# Mutations in a minibinder against a bacterial CheW-like domain

The site on this bacterial CheW-like domain-containing protein mixes exposed nonpolar side chains with basic residues and loop backbone that can form hydrogen bonds. A binder must cover the nonpolar surface without depriving the polar groups of partners. All structures and binding outcomes here are predictions, with no experimental measurement behind them.

Target sequence: MLVLIFYLGDTMYTMKCERVREVAPMVKLKQVPHAPACFAGLFNYRGQVVPVVDLRQLIQGRPCEMRLSTRIILVDYLKEDKTPGVIGLMAERVTDAVRKSGDAFVSPGLRMPETPYLGGFVMQGNDMIQYIDLDLLRGKLQFLPMAEGGQDVPDQD

Starting 94-residue minibinder: PSKVDEQLDDIYDEMLKFQEIVIDENGEDLQGVTVNNYKKVMSKFLSKEDVDKILKINLKLGHVRIIGKYVIINTLKDVDKMFAIIREFLEKQQ

Backbone model:
Amino acid sequence: MLVLIFYLGDTMYTMKCERVREVAPMVKLKQVPHAPACFAGLFNYRGQVVPVVDLRQLIQGRPCEMRLSTRIILVDYLKEDKTPGVIGLMAERVTDAVRKSGDAFVSPGLRMPETPYLGGFVMQGNDMIQYIDLDLLRGKLQFLPMAEGGQDVPDQD
Amino acid sequence: PSKVDEQLDDIYDEMLKFQEIVIDENGEDLQGVTVNNYKKVMSKFLSKEDVDKILKINLKLGHVRIIGKYVIINTLKDVDKMFAIIREFLEKQQ
């Protein structure tokens, strides 16, 4: 299966590509007052308003640095009303997809209630790379007020 | 982590601050920076002559295009190629 490798600070992370729509360069985000710290903002993606979550802020408590290598990982998700939507995940040093066997995925059975999406790892030799479970992450993010696509009110082009 | 790497990151960060939404002929929302703001940012790091040369090279190679008054960046690969040209000129200043 294909995984995407990226960094938050100096720590390497990975996620499965199956729900990744594309990786985009950073764009200017519209700030939303009083949003949670991990909510980086909104932008217009192909005519849709897309919320962007700063993964470093979410996981490590400090924002991503704005580098040429900082990217938005665009991920498909189901909105609360079961319609399809897109959410952006900001991450650092995003690399090309790498193929891993199913045997490389390890769950040691530890799960923290606040970060259920961090319960697994991908083995690379003797190293353990932190795995982010996108299905559990999306569930955690569905409570954010700005996680909806931009069609709740009819809008002009 | 060279001085040039820092300069590229600074250029990128400043370009990001000037981005605007531009609607293309197909109605698609694109991200662009005005030619004036592009030149303003680039001129902090490069001579006026080199800024003009870089824009011409990136236009010729298809890494950017101009719609009205805006410089448009099409894809992530085009951003990387555009900045590779900028890097070449910054390295010549060393």

Each trial mutates the running best, initially the starting design, and is compared with it. Mutated residues always belong to the binder, and mutations carry forward only where stated.

## Trial 1: Asp29 to His and Asn74 to Gly

Asp29, in strand 2, packs against and hydrogen-bonds to target Asn44, while loop residue Asn74 has no steady contact. By the model, the double mutant is far more likely to bind, and both mutations carry forward. His29 contacts target Asn44 and Gly47, and Gly74 grazes target Pro25. The ring may cover this surface better, but neither mutation is tested alone.

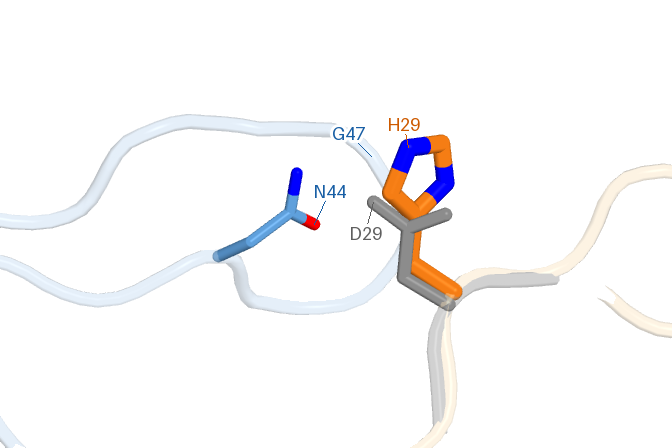
Asp29 to His beside target Asn44 and Gly47, with the old side chain gray, the new one orange and target residues blue. Throughout, dashed lines are the polar contacts of just the one model drawn; the text goes by what most predictions agree on, which may be fewer bonds.

## Trial 2: Asp9 to Trp

Asp9, in helix 1, lies against target Arg67, forms a salt bridge with it and hydrogen-bonds to the backbone of target Leu68. Predicted binding becomes far less likely. No reliable pose emerges, plausibly because an indole cannot replace the carboxylate's polar interactions.

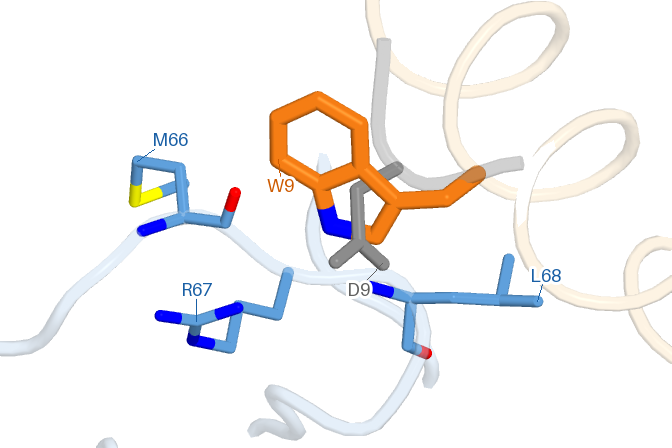
Asp9 to Trp, with target Met66, Arg67 and Leu68.

## Trial 3: Ile73 to Gln

Loop residue Ile73 makes no lasting target contact. The model finds this variant more likely to bind, and it becomes the running best. Gln73 rests on target Pro25 and hydrogen-bonds to the backbone of target Met26, a bond that an isoleucine side chain cannot make and that may explain the gain. Binder Tyr12 also gains a hydrogen bond to the backbone of target Thr70.

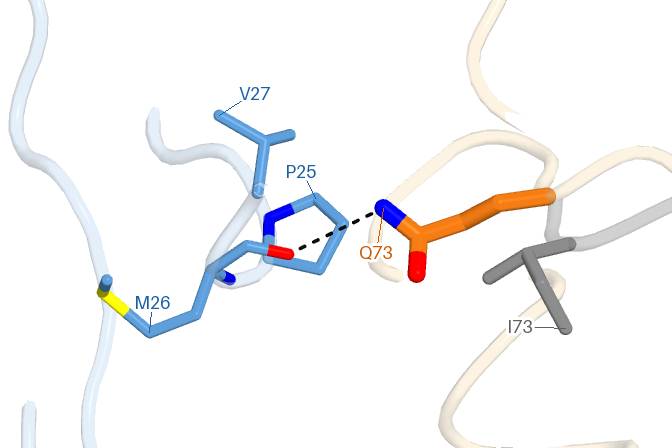
Ile73 to Gln, with target Pro25, Met26 and Val27.

## Trial 4: Gln19 to Met and Val79 to Ala

Loop residue Gln19 contacts target Val27 and Lys28 and hydrogen-bonds to the latter's backbone. Val79, in helix 4, touches target Pro25. Together the mutations make binding far less likely in the model. Met19 retains only packing with Lys28, and Ala79 has no steady contact. The lost hydrogen bond, the lost packing or both could be responsible.

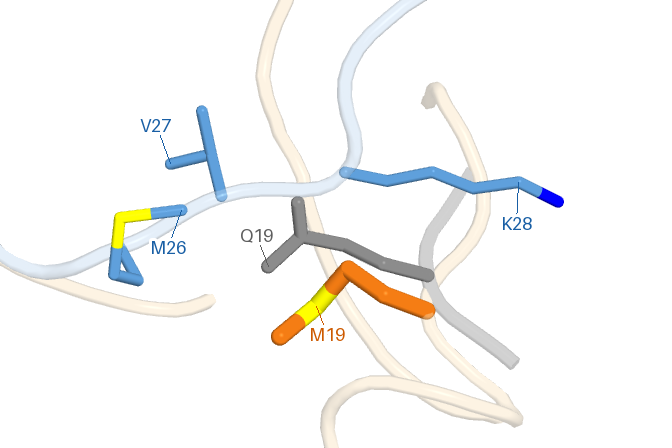
Gln19 to Met, with target Met26, Val27 and Lys28.

## Trial 5: Asp13 to Leu

Asp13, in helix 1, lies against target Met66. The variant is predicted to be more likely to bind, and Leu13 is kept. It touches the same methionine, whose nonpolar side chain probably suits leucine better than a carboxylate. Elsewhere, binder Ile21 gains contact with target Asn44, while binder Tyr12 loses its bond to target Thr70.

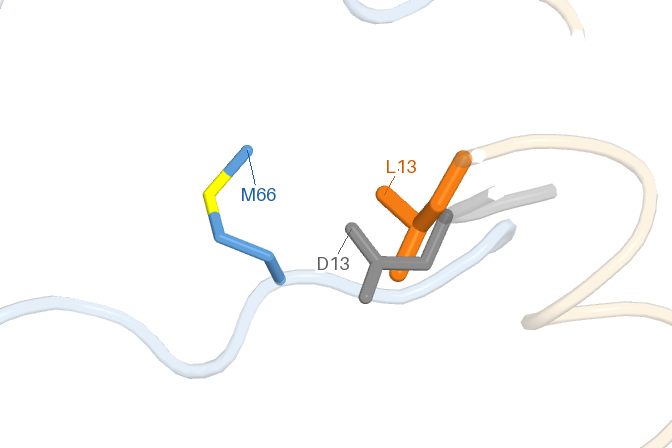
Asp13 to Leu, with target Met66.

## Trial 6: Leu16 to Ala and His29 to Phe

Leu16, in helix 1, covers target Met26 and Val27, and His29 now touches target Asn44, Arg46 and Gly47. The model rates this pair far less likely to bind and cannot place the binder reliably. Alanine removes nonpolar bulk and phenylalanine lacks histidine's polar nitrogens, so either could contribute.

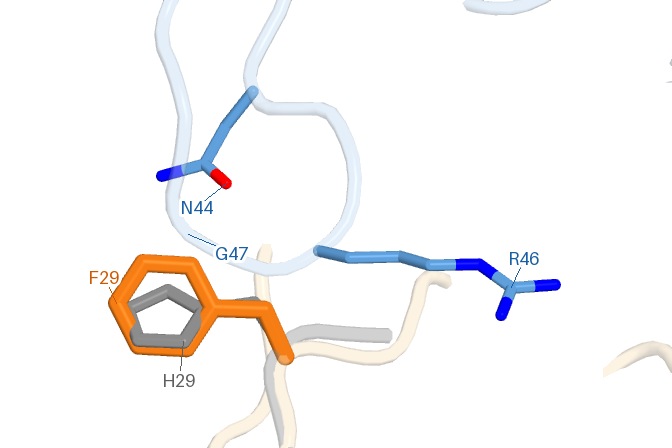
His29 to Phe, overlaid on the earlier design's pose, with target Asn44, Arg46 and Gly47.

## Trial 7: Asp80 to Glu

Asp80, in helix 4, forms a salt bridge with target Arg71. The computed likelihood of binding is about the same. Glu80 keeps the bridge, suggesting that charge matters more here than length.

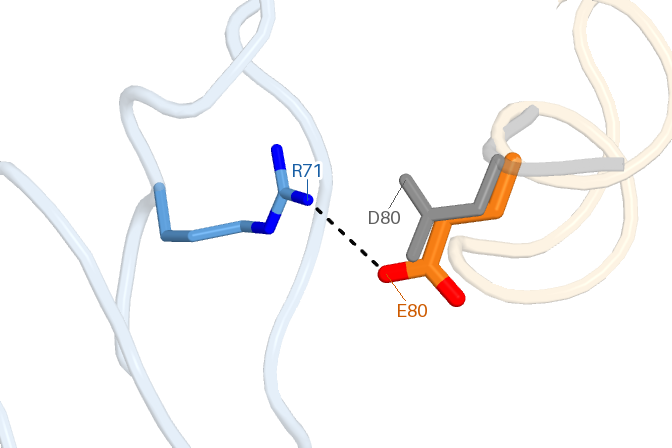
Asp80 to Glu, with target Arg71.

## Trial 8: Leu76 to Phe

Leu76, in helix 4, sits against target Val23, Pro25 and Arg71. By the model, the variant is about as likely to bind as the running best. Phe76 touches the same residues, so the patch appears to accept a ring without rewarding it.

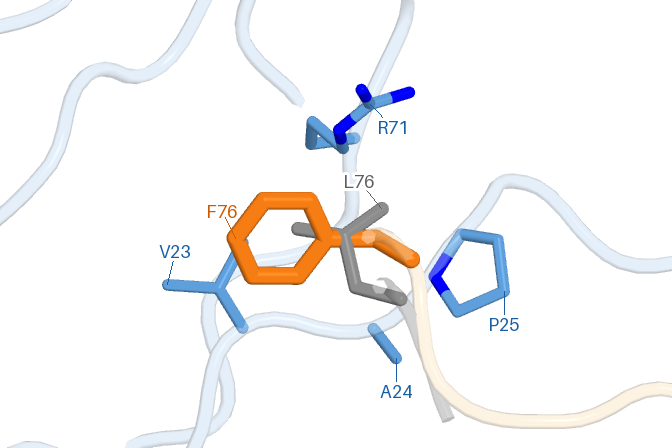
Leu76 to Phe, with target Val23, Ala24, Pro25 and Arg71.

## Trial 9: Leu16 to Tyr and His29 to Leu

Leu16 contacts target Met26 and Val27, while His29 spans target Asn44, Arg46 and Gly47. Binding is far less likely, according to the model. Tyr16 additionally reaches target Lys28 and Met66, but binder Leu29 keeps only Asn44, and binder Gln19 and Ile21 lose packing. Tyrosine may crowd its neighbors, or leucine may replace histidine poorly.

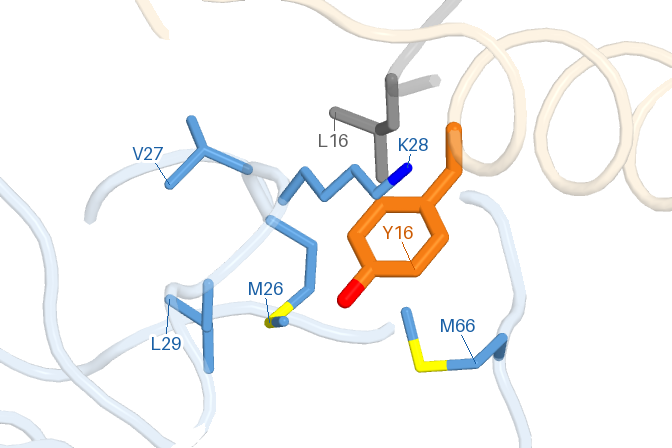
Leu16 to Tyr, with target residues including Met26, Val27, Lys28 and Met66.

## Trial 10: Tyr12 to Lys

Tyr12, in helix 1, contacts target Met26 and Leu68 and hydrogen-bonds to the Met26 backbone. The lysine variant is far less likely to bind in the model, and its placement is uncertain. A flexible cation probably cannot reproduce tyrosine's combination of broad packing and a positioned hydroxyl.

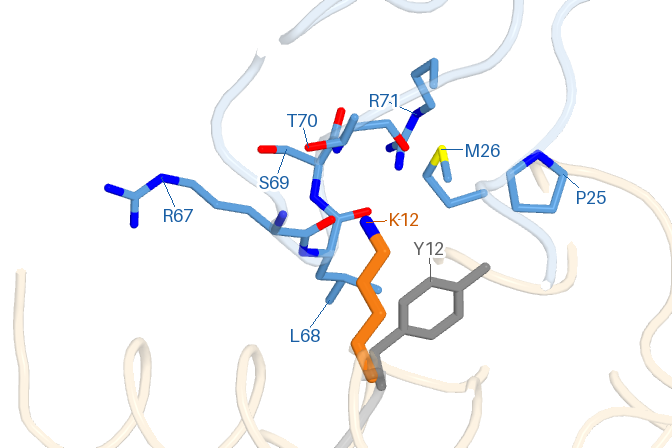
Tyr12 to Lys, overlaid on the earlier design's pose, with target Pro25, Met26 and Arg67 through Arg71.

## Trial 11: Leu76 to Arg

Leu76 offers a nonpolar surface to target Val23, Pro25 and Arg71. The mutation leaves the predicted chance of binding essentially unchanged. Arg76 loses the Pro25 contact and sits near the like charge of Arg71, but forms a salt bridge with target Asp96, which may compensate.

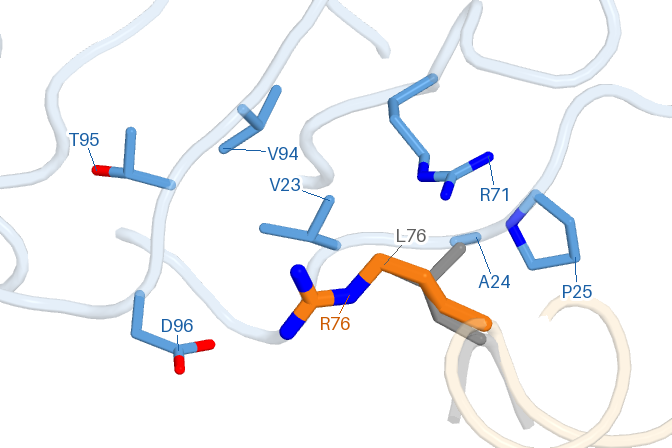
Leu76 to Arg, with target residues including Val23, Pro25, Arg71 and Asp96.

## Trial 12: Lys17 to Glu

Lys17, in helix 1, hydrogen-bonds through its backbone to target Lys28. The model finds binding about equally likely. Glu17 keeps the bond, presumably because it does not involve the side chain.

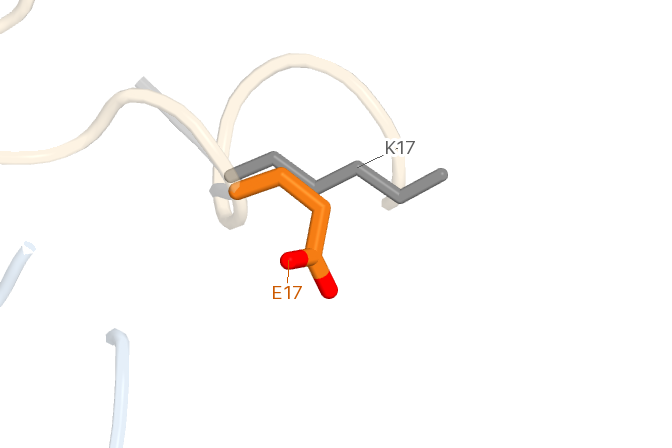
Lys17 to Glu, with no target residue close enough to be drawn.

## Trial 13: Asp9 to Pro

Asp9 pairs with target Arg67 and bonds to the backbone of target Leu68. With proline, modelled binding is far less likely. No dependable pose is found. Proline may disturb the helix, but the similar result with tryptophan points to the missing carboxylate.

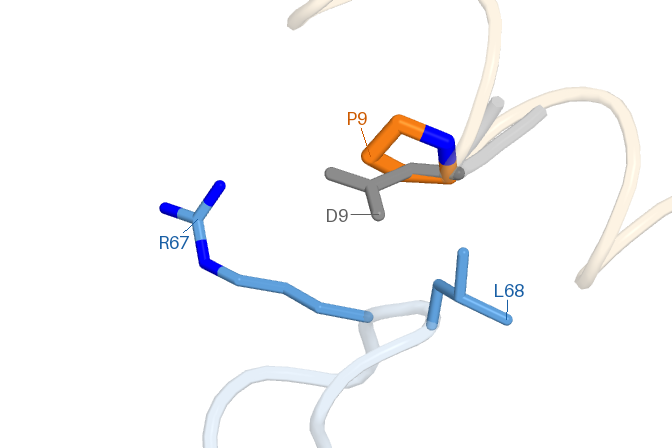
Asp9 to Pro, overlaid on the earlier design's pose, with target Arg67 and Leu68.

## Trial 14: Phe83 to Val

Phe83, in helix 4, leans on target Leu68. The variant is predicted to be about as likely to bind. Val83 still reaches Leu68, so the ring seems dispensable.

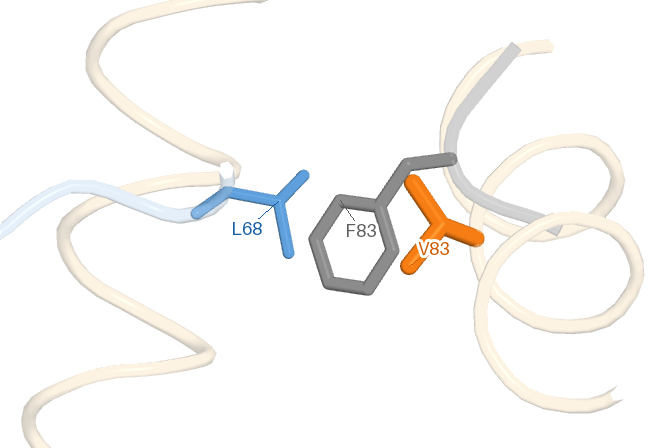
Phe83 to Val, with target Leu68.

## Trial 15: Asp80 to Trp

Asp80 pairs its charge with target Arg71. Tryptophan makes the design less likely to bind, by the model. Trp80 only brushes Arg71, and the neutral result with glutamate suggests that the lost salt bridge is the cause.

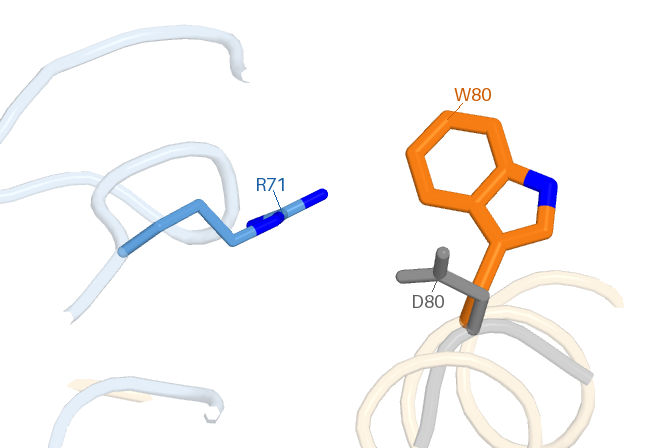
Asp80 to Trp, with target Arg71.

## Trial 16: Leu16 to Glu

Leu16 rests on target Met26 and Val27. This variant is computed to be far less likely to bind. Glu16 touches target Val27 and Lys28 but leaves Met26, while binder Lys17 loses its hydrogen bond to Lys28 and binder Gln19 its packing there. A carboxylate is probably costly to desolvate against this nonpolar patch.

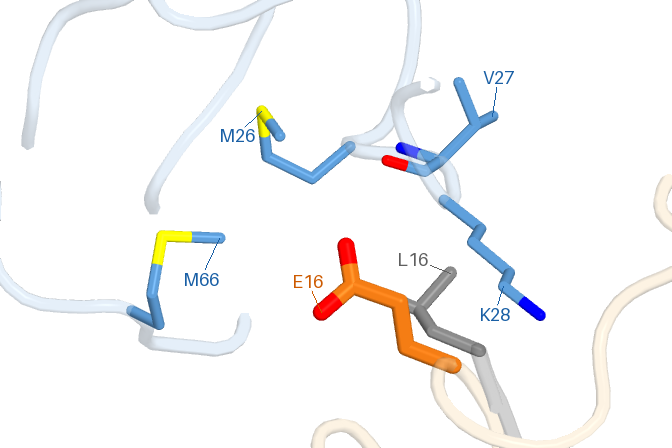
Leu16 to Glu, with target Met26, Val27, Lys28 and Met66.

## Trial 17: Gln31 to Lys and Phe83 to Leu

Gln31, in strand 2, touches target Val27 and hydrogen-bonds to the backbone of target Asn44, while Phe83 contacts target Leu68. The model judges the pair far less likely to bind. Lys31 keeps the bond but loses Val27, Leu83 retains Leu68, and binder Gln73 leaves target Pro25. Since position 83 tolerates valine, lysine is the likelier cause, though it is not tested alone.

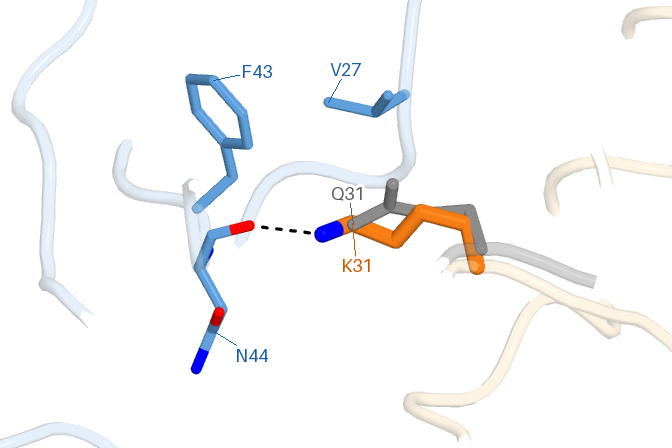
Gln31 to Lys, with target Val27, Phe43 and Asn44.

## The final design and the target's preferences

The overall best is the trial 5 design, which combines Asp13 to Leu, Asp29 to His, Ile73 to Gln and Asn74 to Gly. By the model, it is far more likely to bind than the starting design, and its interface is confidently predicted.

Final sequence: PSKVDEQLDDIYLEMLKFQEIVIDENGEHLQGVTVNNYKKVMSKFLSKEDVDKILKINLKLGHVRIIGKYVIQGTLKDVDKMFAIIREFLEKQQ

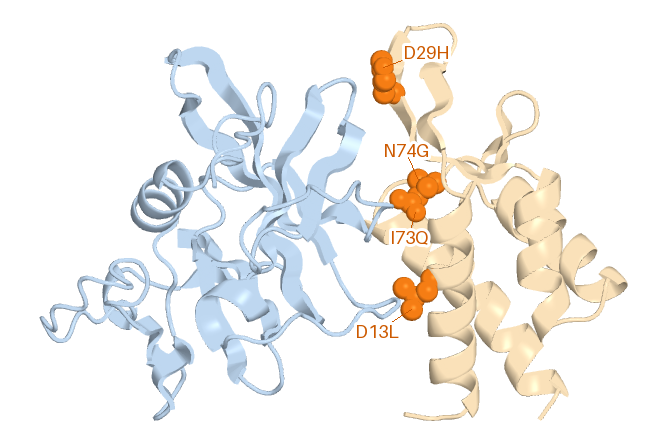
The final complex, with the target pale blue, the binder pale orange and side chains that differ from the start as orange spheres.

The predictions favor carboxylates at binder positions 9 and 80, facing target Arg67 and Arg71. Along helix 1, they favor Tyr12 and leucines at 13 and 16 to cover target Met26, Val27, Met66 and Leu68. Glutamine is preferred at 73, beside target Pro25. Binder Gln19, His29, Gln31, Gly74 and Val79 are also favored, though only on the evidence of paired mutations.

Binder positions 17, 76 and 83 tolerate the single substitutions tried. The changes to avoid, by these predictions, are removing either carboxylate and placing a charged side chain at position 12 or 16, where the binder meets the target's nonpolar surface.